Residue replacements in a nanobody against a DUF1476 protein

The target was a DUF1476 domain-containing protein from Candidatus Pelagibacterales.

Target sequence: MSEFDKRQKGFEKKHVMDEEKKFKIESRRNKYIGEWVSDILDYNEDQKKNYIQEVIKADFKEAGEQDVFRKLKEDLKSKNIPDDEIRKKMDDLNEKAKTDFN

Starting nanobody, numbered sequentially along the chain: QLQLVESGGGLVQAGGSMRLSCAASGSISFNDVGWHRQAPGKQRELVAAILFELIAYDDSVKGRFTISRDNTKNTVYLQMNSLKVEDTAVYYCARRSASEPGFAYWGQGTQVTVSS

Predicted structure:
């Protein structure tokens, strides 16, 4: 087997592992996002569990994080949190989720 | 090749219960798996999903439906209680695709009909 073939198989195996890791990171990120918003809105445990489900469902409506951002913007409307702070927090929580699976 | 087979559907009176099963004939991991349904003239909609450490339900079924899985049997279940006529649909099991957004590897579906 050529050295090129060995490198290609290595990339394919890493790609599969990266995809499984991607699903775990996305779920963990959505959990963190839901917890963060629940803290701001002063939700109890039952409300927090429900809100996390709402974040998950928003994430499935469209590829990427655009639907989650729109949900957070609407849900945090009464708290006057700027769009930039919401995006920054989403990015920070995504990075935290990535670190959890290193 | 992965195949998903739904079973357990049928006719049931409103207020009744039914359990759907989704068995995989190939690859085993059900880390990200969901039940969807499609009523006549409507688009397929998510009913319930297991997504790694999280479970989510559509608002219309919360408290009535429970998703679960048995990894030793490579099977995912949907327990449906307090059924309503509005729950009438073809129910599909699907596994999330690593290569595309959303769910893939759909089964052929099982009809659930709830009569008043």
């Amino acid at each position: 087997m050529s050295e090129f073939d060995k490198r290609q198989k290595g990339f394919e195996k890493k790609h599969v592992m990266d995809e499984e890791k991607k699903f775990k990171i996305e779920s963990r990120r959505n959990k963190y996002i839901g917890e963060w918003v629940s803290d701001i809105l002063d939700y109890n445990e039952d409300q927090k569990k429900n809100y996390i489900q709402e974040v998950i469902k928003a994430d499935f409506k469209e590829a990427g994080e655009q639907d989650v951002f729109r949900k957070l913007k609407e849900d945090l409307k009464s708290k006057n949190i700027p769009d930039d702070e919401i995006r920054k927090k989403m990015d920070d929580l995504n990075e935290k989720a990535k670190t959890d699976f290193n | 090749q992965l195949q998903l087979v739904e079973s357990g559907g049928g006719l049931v009176q409103a207020g009744g219960s039914m359990r759907l099963s989704c068995a995989a004939s190939g690859s085993i991991s059900f880390n990200d798996v969901g039940w969807h349904r499609q009523a006549p003239g409507k688009q397929r909609e998510l009913v319930a999903a297991i997504l790694f450490e999280l479970i989510a339900y559509d608002d219309s079924v919360k408290g009535r439906f429970t998703i679960s899985r048995d990894n030793t049997k490579n099977t995912v279940y949907l327990q449906m209680n307090s059924l309503k006529v509005e729950d009438t649909a073809v129910y599909y099991c699907a596994r999330r695709s690593a290569s595309e957004p959303g769910f893939a590897y759909w089964g052929q579906g099982t009809q659930v009909t709830v009569s008043s």

All structures and binding effects described here were computed, not measured.

1. Our calculations indicated that R96D strongly disfavored complex formation relative to the starting design, which remained the baseline. In the binder's CDR3 loop, Arg96 had formed a salt bridge with target Glu26 and lain against target Phe23 and Phe60. The variant could not be placed reliably on the target. Aspartate probably failed by being too short to cover the rings and by bringing a negative charge toward Glu26.

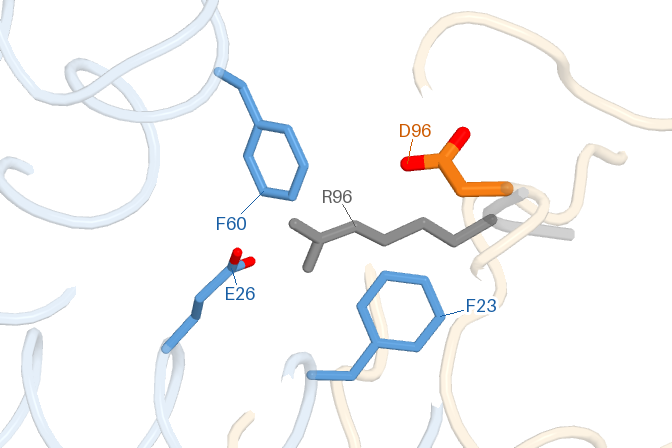
R96D laid onto the earlier design's pose near target Phe23, Glu26 and Phe60, with the old side chain gray, the new one orange and target residues blue. These views use one predicted model apiece and draw its polar contacts as dashes; the description keeps to bonds found in a majority of the models.

2. The N31L replacement boosted predicted affinity and became part of the baseline. Asn31 in CDR1 had made no lasting contact, whereas leucine rested against target Glu20, Phe23 and Lys24. Binder Ser29 also gained packing with target Glu20, although binder Glu53 lost its salt bridge to target Lys31. The likely benefit was a larger nonpolar interface, since leucine can cover both an aromatic ring and the hydrocarbon stems of charged side chains.

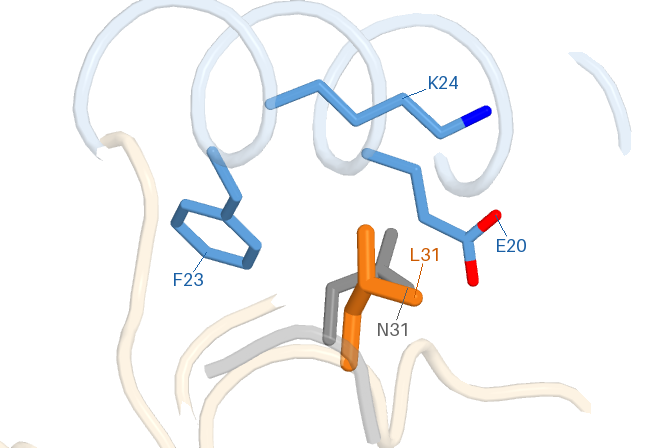
N31L with target Glu20, Phe23 and Lys24, the old binder laid onto the new pose.

3. With D32F and I55T, the binder was predicted to grip the target far worse, and both were discarded. In CDR1, Phe32 kept the contact of Asp32 with target Phe23 and added target Phe60, while CDR2 position 55 stayed at the margin of the interface. The pose shifted, separating binder Ser29 from target Glu20 and binder Leu31 from target Lys24, despite new CDR2 contacts. The large ring may have displaced CDR1, but neither replacement was tested alone.

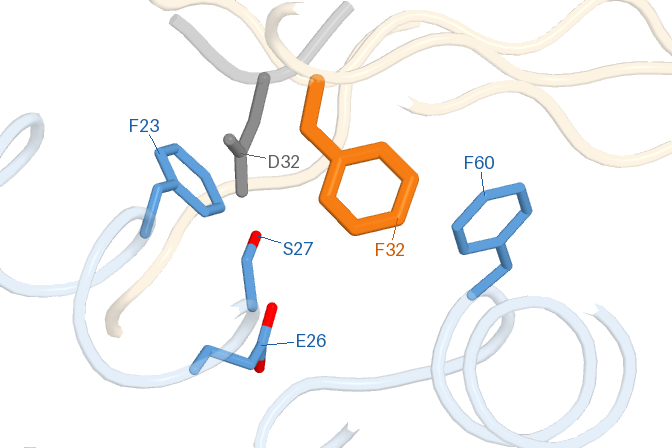
D32F with target Phe23, Glu26, Ser27 and Phe60.

4. Against the target, E53D made for an essentially unchanged binder in the predictions, so the baseline kept Glu53. The shorter CDR2 side chain no longer packed along target Arg28 but preserved the salt bridge to it. This suggested that either acid could supply the charge pairing and that the extra methylene group mattered little.

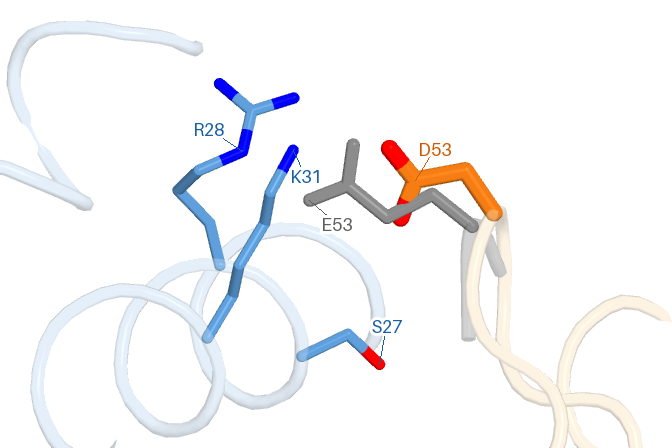
E53D with target Ser27, Arg28 and Lys31.

5. The binder with A56D and F103Y was expected to bind far less avidly than the baseline and was set aside. Ala56 in CDR2 had sat against target Gln53 and Ile56, and Phe103 in CDR3 against target Phe60. No dependable pose emerged for the variant. Both replacements put polar groups where nonpolar side chains had packed, and burying a carboxylate beside isoleucine could be especially costly, although their effects were not separated.

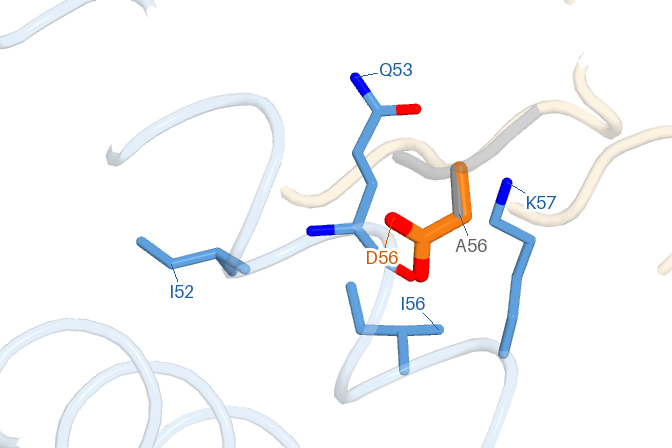
A56D laid onto the earlier design's pose near target Ile52, Gln53, Ile56 and Lys57.

6. Our calculations indicated that R96L strongly disfavored complex formation, and Arg96 was retained. Leucine still reached target Phe60 but gave up the contact with target Phe23 and the salt bridge to target Glu26, which now lay close to the like charge of binder Asp32. Hydrogen bonds from binder Ser29 and Lys62 also disappeared. Together with R96D, this implied that the site needed a long, positively charged side chain and that nonpolar packing alone was insufficient.

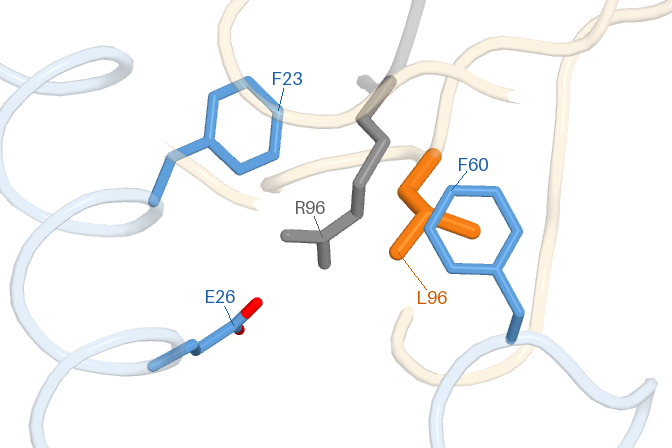
R96L with target Phe23, Glu26 and Phe60.

7. The A98V and F103L replacements in CDR3 compromised predicted affinity and were not kept. Ala98 had touched target Glu19 and made backbone hydrogen bonds to it and to target Lys22. Valine instead packed against target Lys22 and Phe23 without those bonds, while Leu103 lost the contact that phenylalanine had made with target Phe60. A branched residue may have distorted the loop, or the missing aromatic pairing may have been responsible.

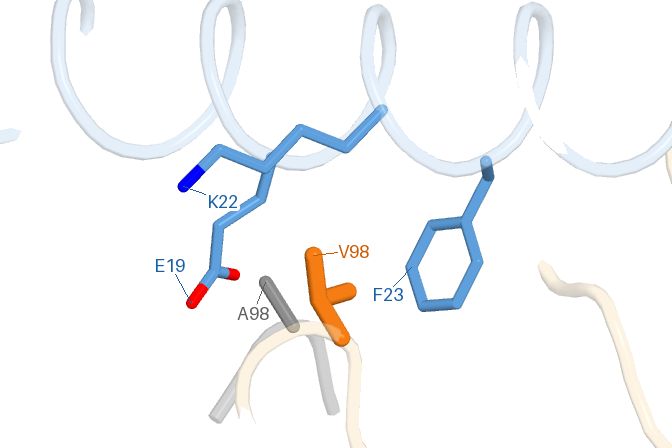
A98V with target Glu19, Lys22 and Phe23.

8. With F52G, the modelled grip on the target was far worse, and the baseline stood. Phe52 in CDR2 had spanned target Lys24, Ser27 and Phe101, and without it no well-defined complex was obtained. Glycine removed the whole side chain and would also make the loop more flexible, so the ring appeared to serve as an anchor.

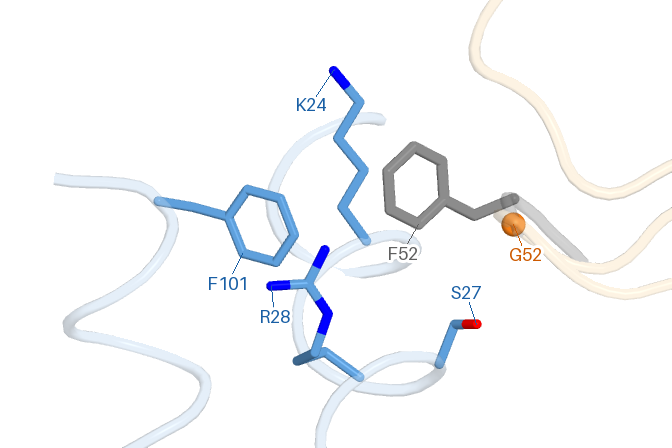
F52G with target Lys24, Ser27, Arg28 and Phe101.

9. Against the target, D32Y made for a much worse binder by calculation and was rejected. Like phenylalanine before it, tyrosine at this CDR1 position retained target Phe23 and extended to target Phe60. Binder Leu46 and Ala49 also gained contact with that second ring, but binder Arg96 lost it. The two aromatic variants suggested that bulk at position 32 disrupted neighboring interactions worth more than those it added.

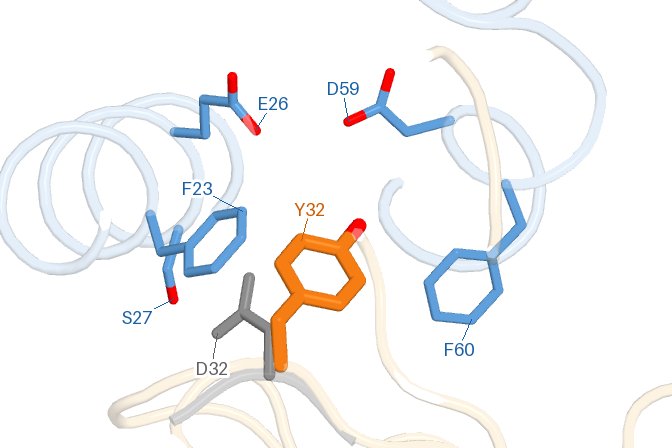
D32Y with target Phe23, Glu26, Ser27, Asp59 and Phe60.

10. The binder with L31E and S97I was predicted to bind less avidly than the baseline, and neither replacement was adopted. Glu31 lost the contacts of leucine with target Phe23 and Lys24 and remained against target Glu20, now as a like charge. CDR3 position 97 only grazed target Glu19 and Phe23 with either side chain. Repulsion and lost packing at position 31 offered one explanation, though S97I could also have contributed.

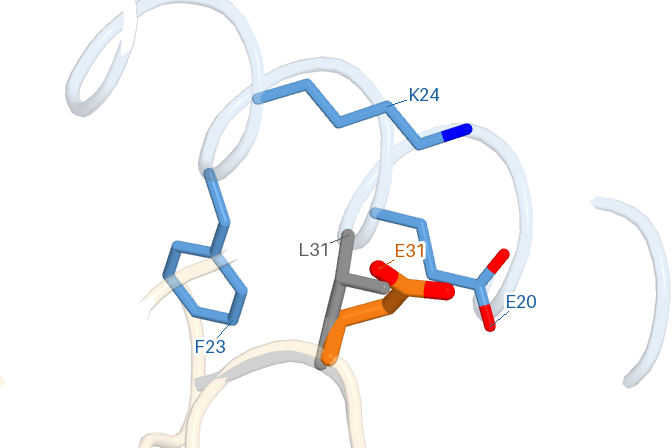
L31E with target Glu20, Phe23 and Lys24.

11. Our calculations indicated that D32S with F52Y favored complex formation, and both entered the baseline. Their direct partners were unchanged: Ser32 met target Phe23, and Tyr52 met target Lys24, Ser27 and Phe101. Nearby, binder Leu51 gained target Phe23 and Glu26, and binder Ala49 gained target Phe60, at some cost to contacts of binder Leu54 and Ala98. A small, neutral residue may have let the binder settle closer to the acidic Glu26, but the tyrosine could equally have helped.

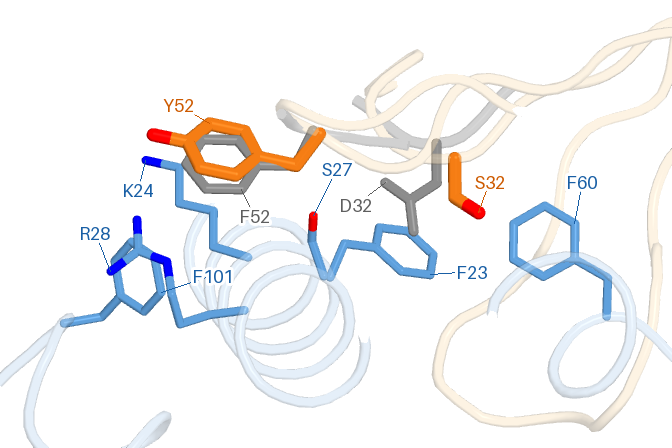
F52Y and D32S with target Phe23, Lys24, Ser27, Arg28, Phe60 and Phe101.

12. The S29T and A56S replacements lowered computed affinity and were dropped. In CDR1, Thr29 kept the packing of serine against target Glu20 and added a hydrogen bond. In CDR2, Ser56 retained target Gln53 and Ile56 and added target Lys57. These gains did not explain the decline, although partly burying a hydroxyl at position 56 might have carried a cost.

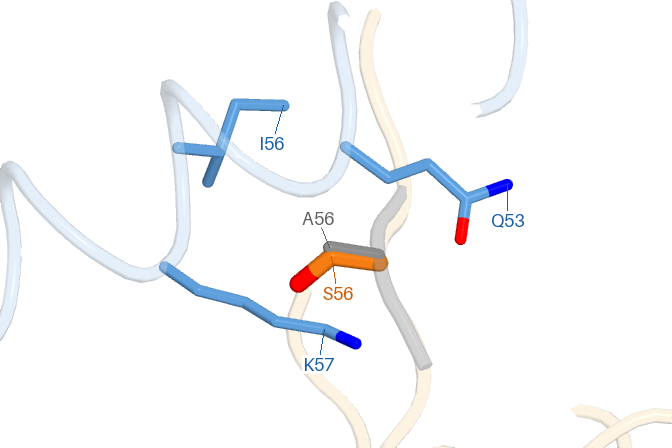
A56S with target Gln53, Ile56 and Lys57.

13. With L31K and G102M, the binder's predicted grip was much weaker, leaving the baseline unchanged. Lys31 contacted target Glu20 and Phe23 but lost target Lys24 and formed no salt bridge. In CDR3, Gly102 had brushed target Phe60 and Lys61, whereas methionine found no stable partner. Binder Tyr52 also parted from target Ser27 and Phe101. Either a charge at position 31 or the loss of a flexible glycine could have unsettled this anchor.

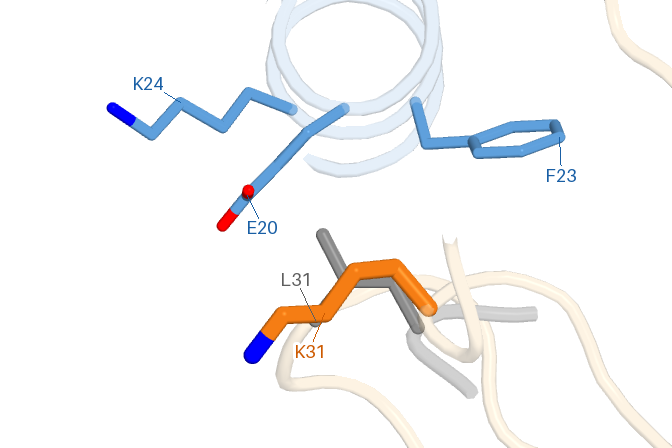
L31K with target Glu20, Phe23 and Lys24.

14. Against the target, Y52L with Y57Q made for a far worse binder in the model, and both CDR2 tyrosines were retained. Leu52 still touched target Lys24 and Ser27 but fell short of target Phe101. Gln57 kept the backbone hydrogen bond to target Lys57 and lost the one to target Gln53. As with F52G, the result was consistent with a need for a ring at position 52, though the lost bond may have mattered too.

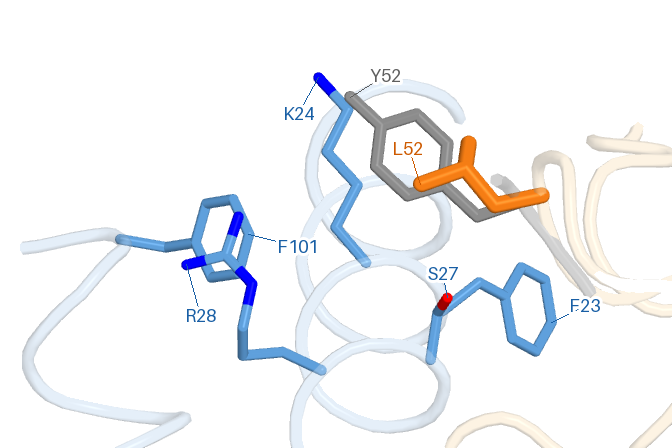
Y52L with target Phe23, Lys24, Ser27, Arg28 and Phe101.

15. The binder with I55P and S97F was expected to bind less avidly than the baseline and was not carried forward. Both positions stayed peripheral, with 55 in CDR2 near target Gln53 and 97 in CDR3 near target Glu19 and Phe23. Binder Lys62 even gained a salt bridge to target Glu54, so the contacts did not account for the loss. Proline or the bulky ring might have strained the loops.

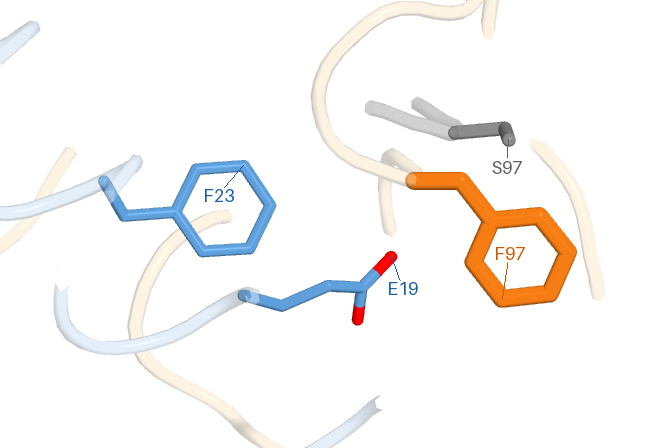
S97F with target Glu19 and Phe23.

16. Our calculations indicated that A56L with P101M strongly disfavored complex formation, and both were discarded. Leu56 added target Lys57 and Phe60 to the partners of alanine. In CDR3, Met101 lay against target Glu62 and Ala63, where proline had only skimmed the former. However, binder Leu31 and Leu51 lost target Phe23, and binder Ala49 lost target Phe60. The larger side chains may have propped the binder away from these central rings.

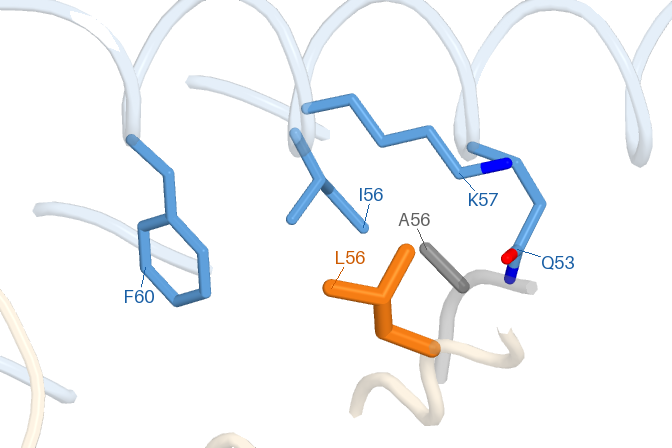
A56L with target Gln53, Ile56, Lys57 and Phe60.

17. The F30L replacement boosted predicted affinity and was taken into the baseline. Neither side chain at this CDR1 position made persistent contact with the target, so the effect was presumably indirect, perhaps through the shape of the loop. Binder framework residue Leu46 gained target Lys57 and Phe60, and binder Leu54 regained target Ile52. In exchange, binder Arg96 lost target Phe23, and binder Ala98 lost its backbone hydrogen bond to target Glu19.

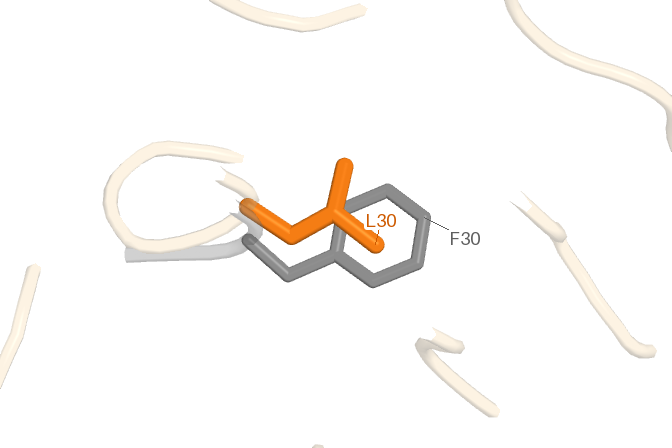
F30L, with no target residue close enough to be drawn.

18. With S27T and I50W, the binder was calculated to grip the target worse, and the baseline was kept. Thr27 in CDR1 packed against target Glu12 and Val16, which serine had scarcely reached, while Trp50 in CDR2 remained as marginal to target Phe60 as isoleucine had been. Amid gains elsewhere, binder Leu54 lost target Lys31 and Ile52. Accommodating tryptophan may have moved CDR2, although its effect was not isolated.

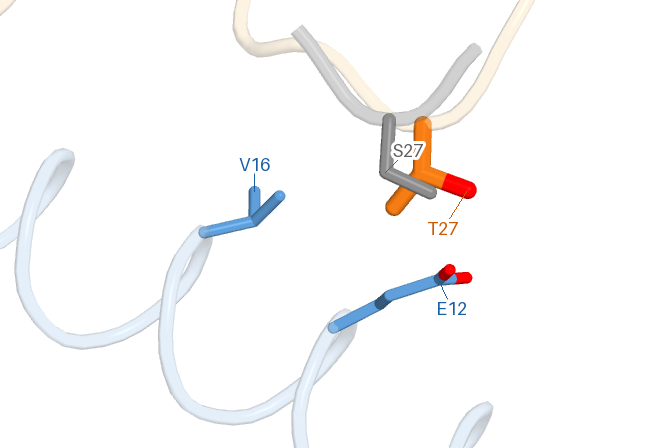
S27T with target Glu12 and Val16.

19. Against the target, S97I alone made for a worse predicted binder and was rejected. Serine had lightly touched target Phe23, and isoleucine added only a glancing contact with target Glu19. The adjacent binder Arg96 regained target Phe23 but lost its hydrogen bond to the backbone of target Asp59, and the binder's own Asp59 lost its salt bridge to target Lys57. Every variant that enlarged position 97 fared worse, suggesting that serine better supported the CDR3 conformation.

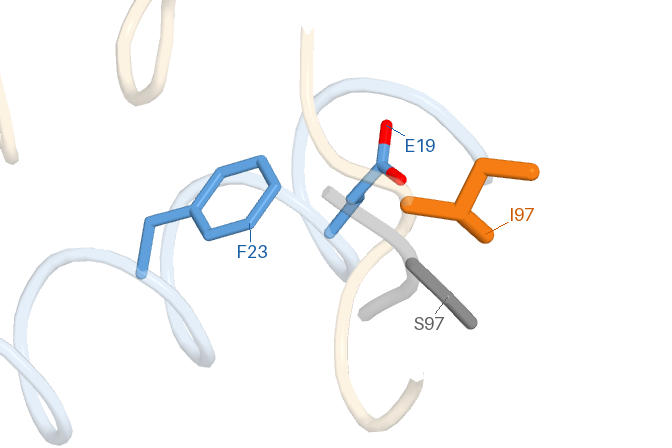
S97I with target Glu19 and Phe23.

The best design overall was variant 17, carrying F30L, N31L, D32S and F52Y. It was predicted to bind far better than the starting nanobody, through a confidently modelled interface.

Final sequence: QLQLVESGGGLVQAGGSMRLSCAASGSISLLSVGWHRQAPGKQRELVAAILYELIAYDDSVKGRFTISRDNTKNTVYLQMNSLKVEDTAVYYCARRSASEPGFAYWGQGTQVTVSS

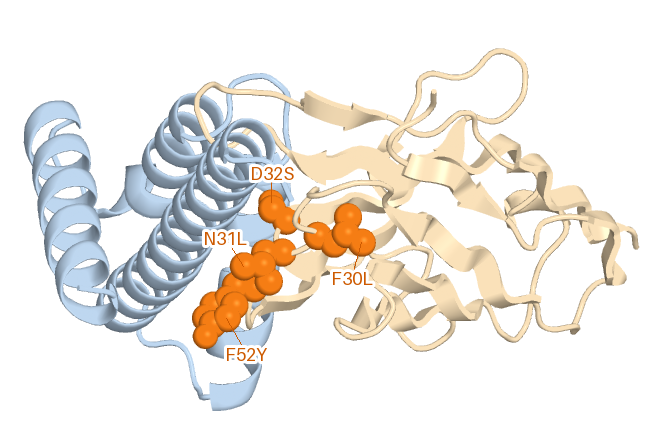
The whole final complex, with the target pale blue, the binder pale orange and the side chains that differ from the start as orange spheres.

The predictions favored a binder that covered target Phe23 and Phe60 with well-fitted nonpolar groups, including Leu31, Leu51 and Phe103, and paired with the charges around them. The clearest needs were arginine at binder position 96, which finally bridged target Glu26 and Asp59, and an aromatic ring at 52 reaching target Phe101. Leucine was preferred at 31 and, indirectly, at 30, while either acid at 53 served to pair with target Arg28. Less certainly, because they changed only in paired replacements, the predictions favored binder Ser32, Ala56 and Ala98 as small residues, along with Phe103 and the backbone hydrogen bonds of Tyr57.

The predictions disfavored aromatic bulk at binder position 32 and larger residues at 97, as well as the paired variants that put a charge at 31 or a polar or larger side chain at 56. Added contacts alone were a poor guide, since enlarged side chains often gained a partner while established interactions elsewhere were lost.